Engineer: The target is an L,D-TPase catalytic domain-containing protein: MRWLIALLCISVVSLSHASTAPTLRGKPVDKVLVVKSERKLHLMGRGEVLKSYRISLGKEPTGAKVREGDLRTPEGFYWIDWRKTSDKYNLSMHISYPNARDAANARKKGVSAGGMIMIHGTPLDDEYPEWFFSTLDWTEGCIAMRNADMREVWSLVQDGTLIEIRP

The starting antibody Fv is: VH: EVQLVQSGAEVKKPGESLKISCKGSGYTFTLYKIGWVRQMPGKGLEWMGIISTDTSFTRYSPSFQGQVTISADKSITTAYLQWSSLKASDTAMYYCARLNSGPDMLAFDLWGQGTLVTVSS VL: DIVMTQTPLSSPVTLGQPASISCRSSQSLLDPMGDNELSWLQQRPGQPPRLLIYEASIRASGVPDRFSGSGAGTDFTLKISRVEAEDVGVYYCMQSLEFPWTFGGGTKVEIK

The predicted pose of the binder on its target:
């Protein structure tokens, strides 16, 4: 399993705690689990929930994303494959939407699957406070969280981490 | 000096294996991804894939999935592009490039000098 | 896959005159962060590509101010306000919104 191989490599390199793999409660994060109905993102390590965060979803929060512009958050298995910063949300991590199933389904319907689904923070310079955003599903399909939570998740989750998004 | 230095030109026969290298220096190698780009003679640029140099997590263009292997050795700050069995159609210039994902940036901001691979009988 | 279409294929330009290169994508390149995921690269004869513009309009470090990028969504333009001899080469747009990342076919700028 790719995560176990990465953990083994990191363990060898990090015997002196000079590892490139951060840990939480002595375990590296090896999976991100999003449960849409709970509005929660869970950091997982070796089958255990290590920490959980409140999230916001797309404006159409029920049902998996099936096309560009449907305001829905994807469901299924993806990778966190790259990340960037910006002036607006400061931190973001990209998930690998669409996967092969999403792309095939969109082709069958003759539509674009869309793309650029991120996990990101809340707007930095908005008239509404951060708690207001936390009570809403306000994105166009991305997963959003408070900026302090996004900073912590950013520091603990590496590119290549599996993310599962459940209804 | 911040640079990517690639291994030298290669002349190979069909069916031979090859591994070319891209060494990063002057920056923290594990903070950036390395991408590989093919340019066939007289043609444009094609993205082949990208690797996270800290974890070896790799994504390939569908056109190159299963055709090449991208890898990295962070202990010597080097990325690799590798064929198990070369074809004449693999004759091209191959570039490595560093992905910068800093503030409001997602771009290949640093390029190696290129490695010419010629595959002929 | 996002298709990137560049026009013209060749742009012969009198020294000191402006050049304009168009890039059109098959779908919007606007990301949720409000950034357009488009880069412009320059490849001088016999040289590797060089980043000129990222995020549609931001000049990379060390790029002269005669180069400018504009556009959003599906339509993007690279302009050279006064073409110099060292600007000869092929210019590529590239999208980084969706894997696989893709390039335009290139525009050759040459002095006539």

Where do they meet?

Analyst: All structures and outcomes here are computed predictions, and real binding may differ. Numbering is sequential along each chain; antibody residues are marked heavy or light, and the rest are the target's.

The site centres on the strand from Trp79 to Thr85 and nearby loops. Heavy Lys33 and heavy Arg59 pair with Asp159 and Asp81 respectively, both chains touch Trp82, and acidic light-chain residues surround Lys84.

Engineer: Light Pro32 rests against Met116 and Cys142, and light Glu55 pairs with Lys84. Does light Pro32→Ile with light Glu55→Tyr favour binding?

Analyst: The pair disfavours predicted binding. No reliable pose emerges, so contacts cannot explain why.

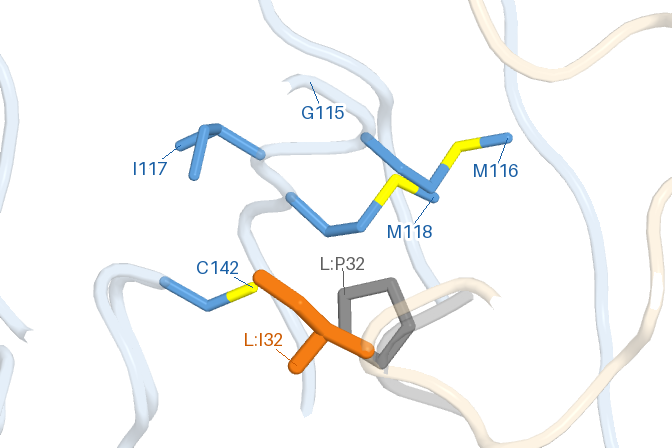
Light Pro32→Ile near Met116 and Cys142, with the old side chain gray, the new one orange and target residues blue. These views use one predicted model apiece and draw its polar contacts as dashes; the text follows the consensus of the predictions, so the two can differ.

Engineer: Heavy Phe57 covers Trp79, Asp81, Asp159 and Gly160, and light Phe99 touches Trp82. Which way do heavy Phe57→Leu and light Phe99→Val move binding?

Analyst: Downward, in the prediction. The placement is uncertain, and either substitution could be responsible.

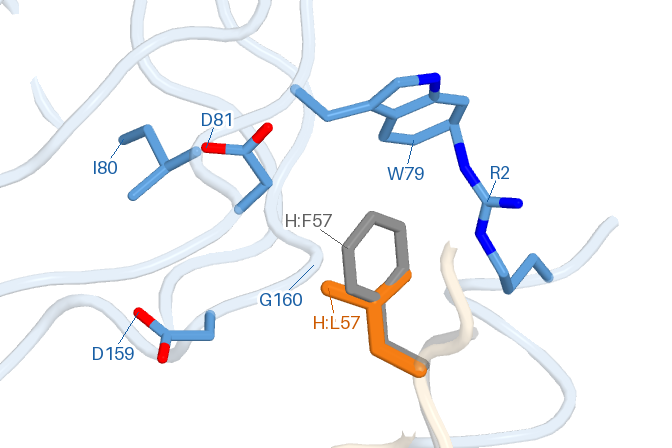
Heavy Phe57→Leu, laid onto the earlier pose, near Trp79, Asp81 and Asp159.

Engineer: Light Met33 contacts Ser86, Tyr89 and Ser92. Is binding lower or higher after light Met33→Leu?

Analyst: Far higher, as modelled, making this the running best. Leucine keeps those contacts and adds Lys84, Met118 and His120, while light Gly34 and light Asp35 engage Lys88. Its branched shape probably fits more snugly and settles the loop.

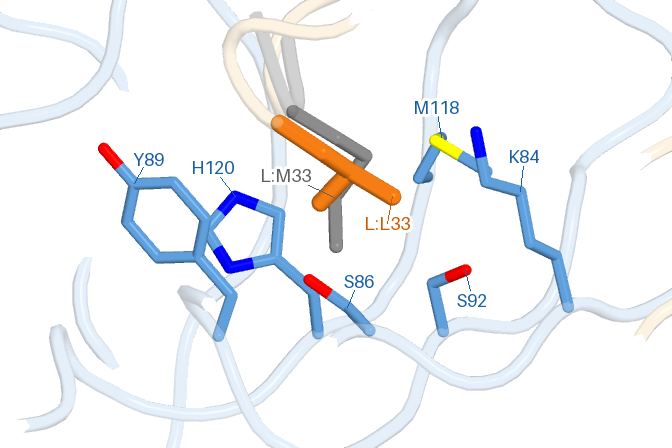
Light Met33→Leu among Lys84, Tyr89, Met118 and His120.

Engineer: Light Gly34's backbone hydrogen-bonds to Lys88, and light Leu97 touches Met116. Is binding better after light Gly34→Glu and light Leu97→Val?

Analyst: Far better, by prediction, and both carry forward. Glutamate lies against Lys88 and Tyr89 and hydrogen-bonds to the tyrosine, while valine retains Met116. Reaching that target loop plausibly helps, though this variant cannot divide the credit.

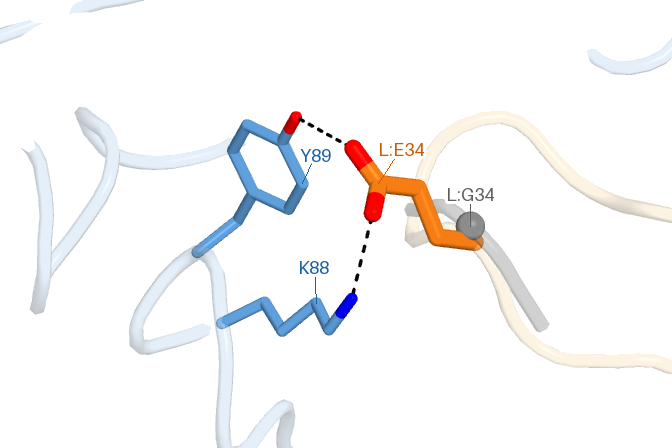
Light Gly34→Glu beside Lys88 and Tyr89.

Engineer: Light Asp31 forms a salt bridge with Lys84. Does light Asp31→Trp favour binding?

Analyst: It strongly disfavours computed binding. Tryptophan touches Lys84 and Met118, but the bridge goes, and light Leu33 loses Lys84, Ser86 and Ser92. The bulky ring seems to displace its neighbour.

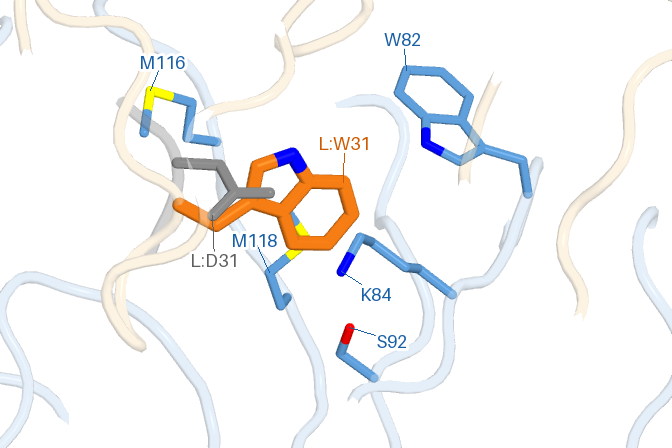
Light Asp31→Trp near Lys84, Ser92 and Met118.

Engineer: Heavy Pro103 grazes Thr85, and light Phe99 now contacts Asp81 and Trp82. Where do heavy Pro103→Gly and light Phe99→Val take binding?

Analyst: Upward, in the model, so both join the running best. Valine keeps Trp82. The backbones of heavy Gly103 and heavy Ser101 bond to Thr85 in place of heavy Gly102, though light Asp31 loses its bridge. Glycine's flexibility may let the loop follow the strand, but its effect is not isolated.

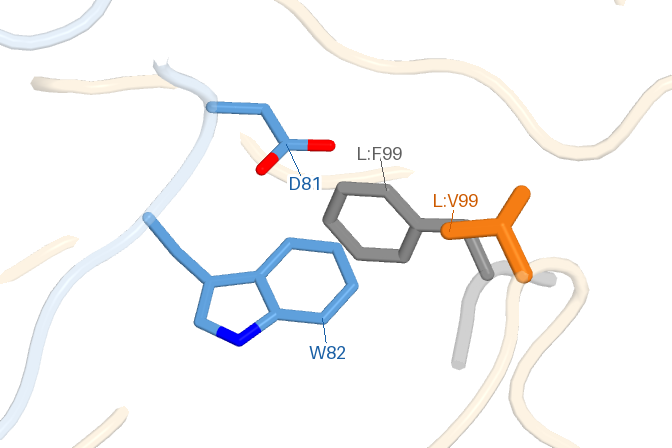
Light Phe99→Val beside Asp81 and Trp82.

Engineer: Heavy Lys33 bonds to Asp81's backbone, lies on Trp82 and pairs with Asp159. Is binding lower or higher with heavy Lys33→Trp?

Analyst: Predicted binding is lower. Tryptophan touches all three and hydrogen-bonds to Asp159, which apparently cannot replace the charge pairing. Light Glu55 also loses its bridge to Lys84.

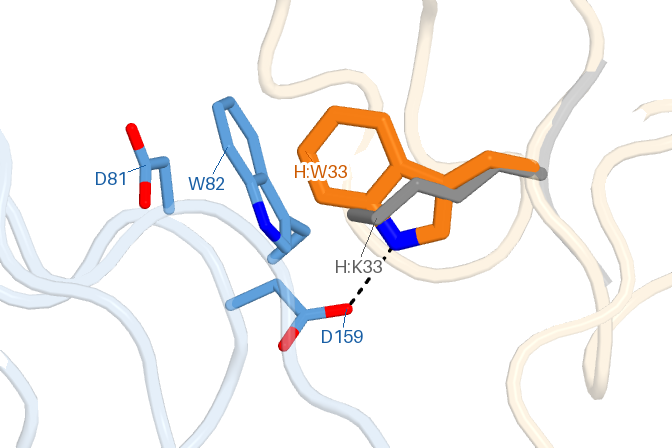
Heavy Lys33→Trp near Asp81, Trp82 and Asp159.

Engineer: From that same lysine and its three partners, is binding better after heavy Lys33→Glu?

Analyst: No, it is expected to be far worse. The lysine's contacts vanish and a negative charge sits near Asp159, probably turning attraction into repulsion.

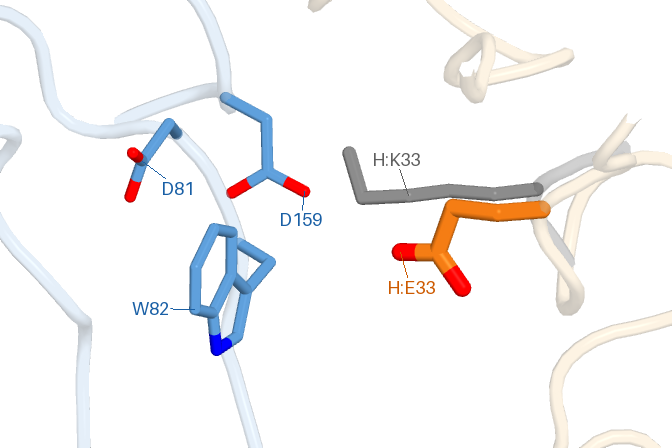
Heavy Lys33→Glu near Asp81, Trp82 and Asp159.

Engineer: Heavy Ser101 touches Lys84 and bonds to the backbones of Arg83 and Thr85; light Val97 touches Met116. Do heavy Ser101→Gln and light Val97→Asn favour or disfavour binding?

Analyst: Neither appreciably, as predicted, so the running best stays. Glutamine keeps both bonds while leaning on Arg83, and asparagine still meets Met116, which may explain the tolerance.

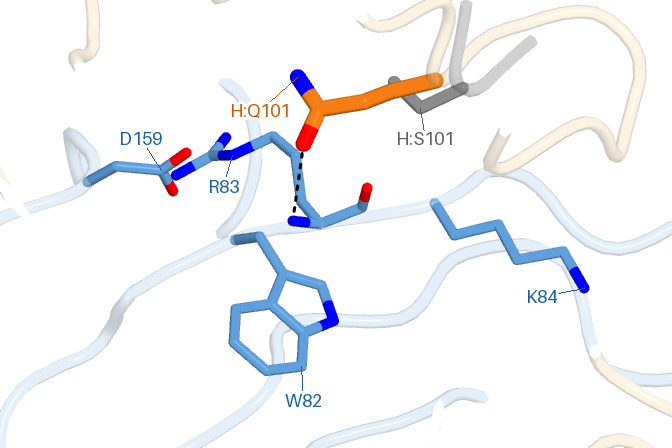
Heavy Ser101→Gln beside Arg83 and Lys84.

Engineer: Heavy Thr55 touches Gln158, and light Leu33 fills the pocket around Tyr89. Which way does binding go with heavy Thr55→Val and light Leu33→Phe?

Analyst: Sharply downward, in the prediction. Valine keeps Gln158, but phenylalanine loses Lys84 and Ser86. The ring may fit poorly, although the valine could contribute.

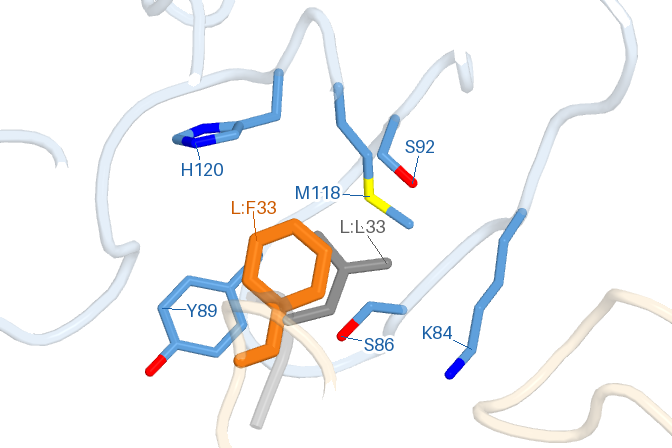
Light Leu33→Phe among Lys84, Ser86, Tyr89 and His120.

Engineer: Heavy Lys33 holds Asp81, Trp82 and Asp159, while light Glu34 holds Lys88 and Tyr89. Is binding lower or higher after heavy Lys33→Trp and light Glu34→Gly?

Analyst: Much lower, as computed. Tryptophan makes the same contacts as before, and glycine makes no lasting ones. The drop exceeds that of tryptophan alone, suggesting the glutamate matters in itself.

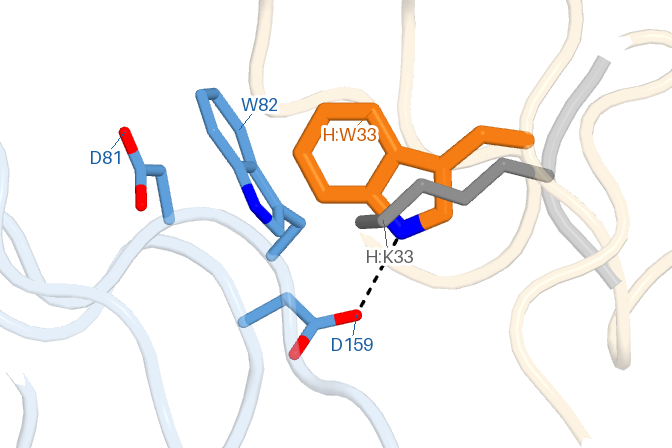
Heavy Lys33→Trp beside Asp81, Trp82 and Asp159.

Engineer: Heavy Leu106 sits against Trp82, and light Ser28 brushes Met116. Is binding better with heavy Leu106→Phe and light Ser28→Lys?

Analyst: No, the model makes it worse. Phenylalanine adds Lys84 and the new lysine stays peripheral, but heavy Ser101 loses its hold on Arg83 through Thr85. Added bulk may push that loop off the strand.

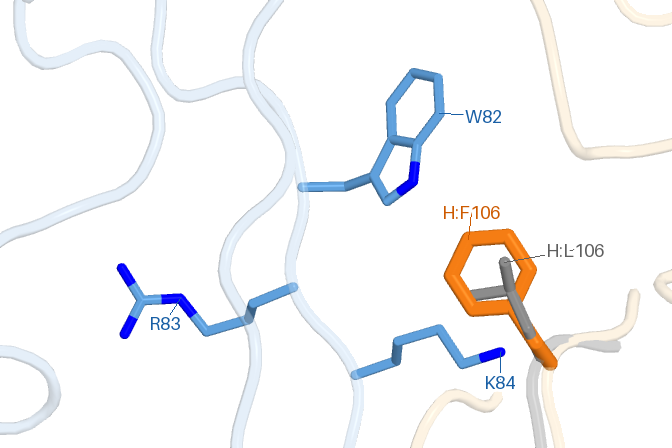
Heavy Leu106→Phe near Trp82, Arg83 and Lys84.

Engineer: Heavy Thr53 has no consistent target contact, and light Trp101 meets Trp82. Do heavy Thr53→Pro and light Trp101→Leu favour binding?

Analyst: They are predicted to disfavour it. Neither new residue holds the target. Losing the aromatic contact is a plausible cause, though proline might also disturb its loop.

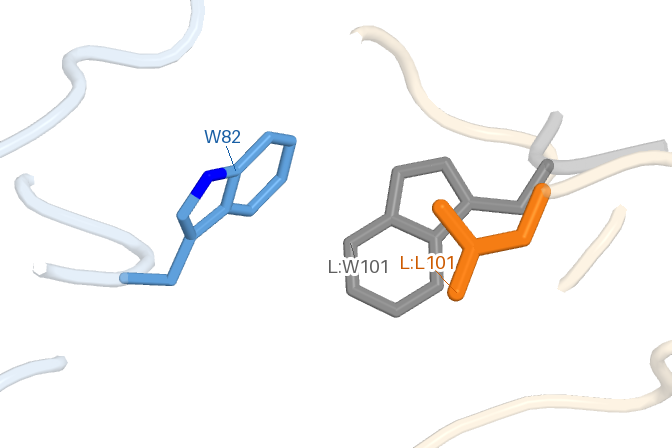
Light Trp101→Leu beside Trp82.

Engineer: Heavy Phe57 now lies over Asp81, Asp159 and Gly160. In what direction does heavy Phe57→Asn move binding?

Analyst: Steeply downward, as modelled. There is no dependable pose to inspect, but a small polar side chain presumably cannot replace the ring's broad surface.

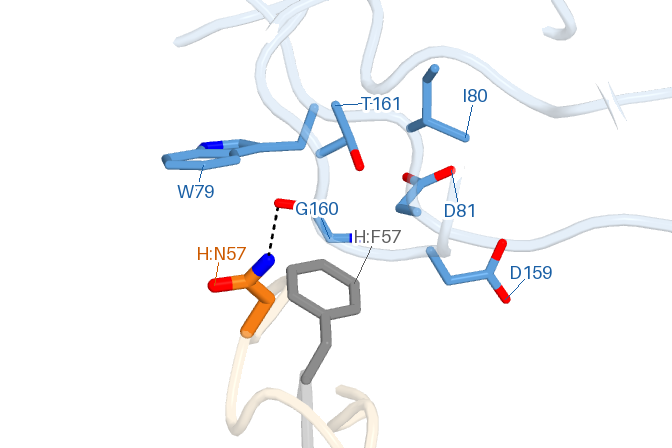
Heavy Phe57→Asn near Asp81, Asp159 and Gly160.

Engineer: Heavy Ser52 just reaches Asp159, and light Val99 touches Trp82. Is binding lower or higher after heavy Ser52→Glu and light Val99→Tyr?

Analyst: Far lower, by prediction. The complex is too uncertain to read, so repulsion from Asp159 and crowding at Trp82 are only possibilities.

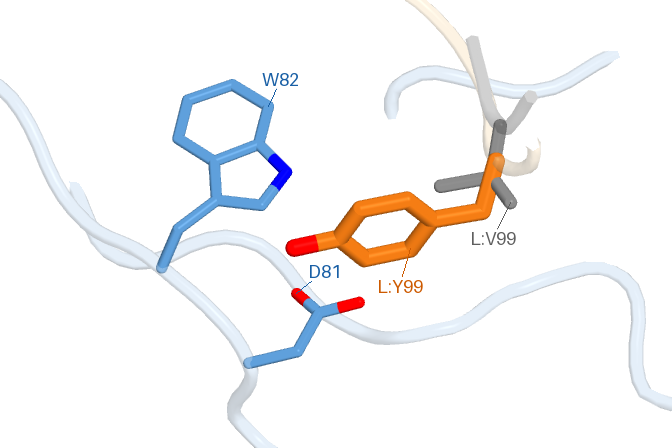
Light Val99→Tyr beside Asp81 and Trp82.

Engineer: Heavy Thr55 meets Gln158, and light Pro32 contacts Met116, Met118 and Cys142. Is binding better after heavy Thr55→Glu and light Pro32→Leu?

Analyst: No, computed binding is much worse, and no trustworthy pose shows why. An acid near Asp159 or the loss of proline's rigidity could each be costly.

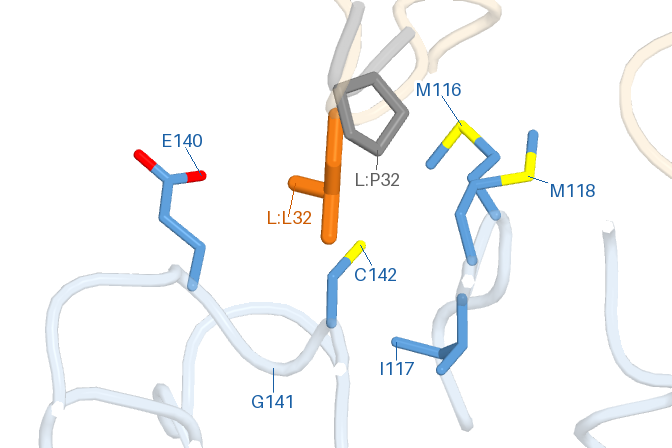
Light Pro32→Leu near Met116, Met118 and Cys142.

Engineer: Which design ranks best overall?

Analyst: The one carrying light Met33→Leu, light Gly34→Glu, light Leu97→Val, light Phe99→Val and heavy Pro103→Gly. It is predicted to bind far better than the start, with a confidently modelled interface.

Its sequence is: VH: EVQLVQSGAEVKKPGESLKISCKGSGYTFTLYKIGWVRQMPGKGLEWMGIISTDTSFTRYSPSFQGQVTISADKSITTAYLQWSSLKASDTAMYYCARLNSGGDMLAFDLWGQGTLVTVSS VL: DIVMTQTPLSSPVTLGQPASISCRSSQSLLDPLEDNELSWLQQRPGQPPRLLIYEASIRASGVPDRFSGSGAGTDFTLKISRVEAEDVGVYYCMQSVEVPWTFGGGTKVEIK

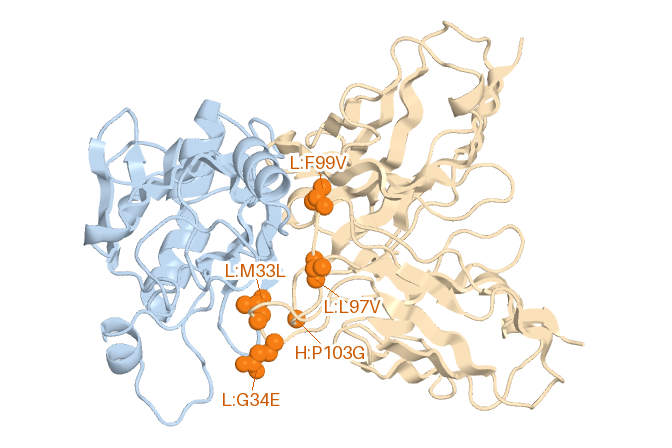
The final complex, with the target pale blue, the antibody pale orange and side chains differing from the start as orange spheres.

Engineer: What does this target want from a binder?

Analyst: The predictions favour leucine at light 33 in the pocket by Tyr89, glutamate at light 34 against Lys88 and Tyr89, a positive charge at heavy 33 facing Asp159, and phenylalanine at heavy 57. The best design also keeps acids at light 35, 37 and 55 around Lys84.

On the weaker evidence of paired substitutions, they favour proline at light 32, glycine at heavy 103 in a loop that bonds to Thr85, and heavy Leu106, light Val99 and light Trp101 around Trp82. Heavy 101 and light 97 appear to tolerate some change.

They argue against acids near Asp159, large rings at light 31 or 33, and any added bulk that costs existing hydrogen bonds along the target's strand.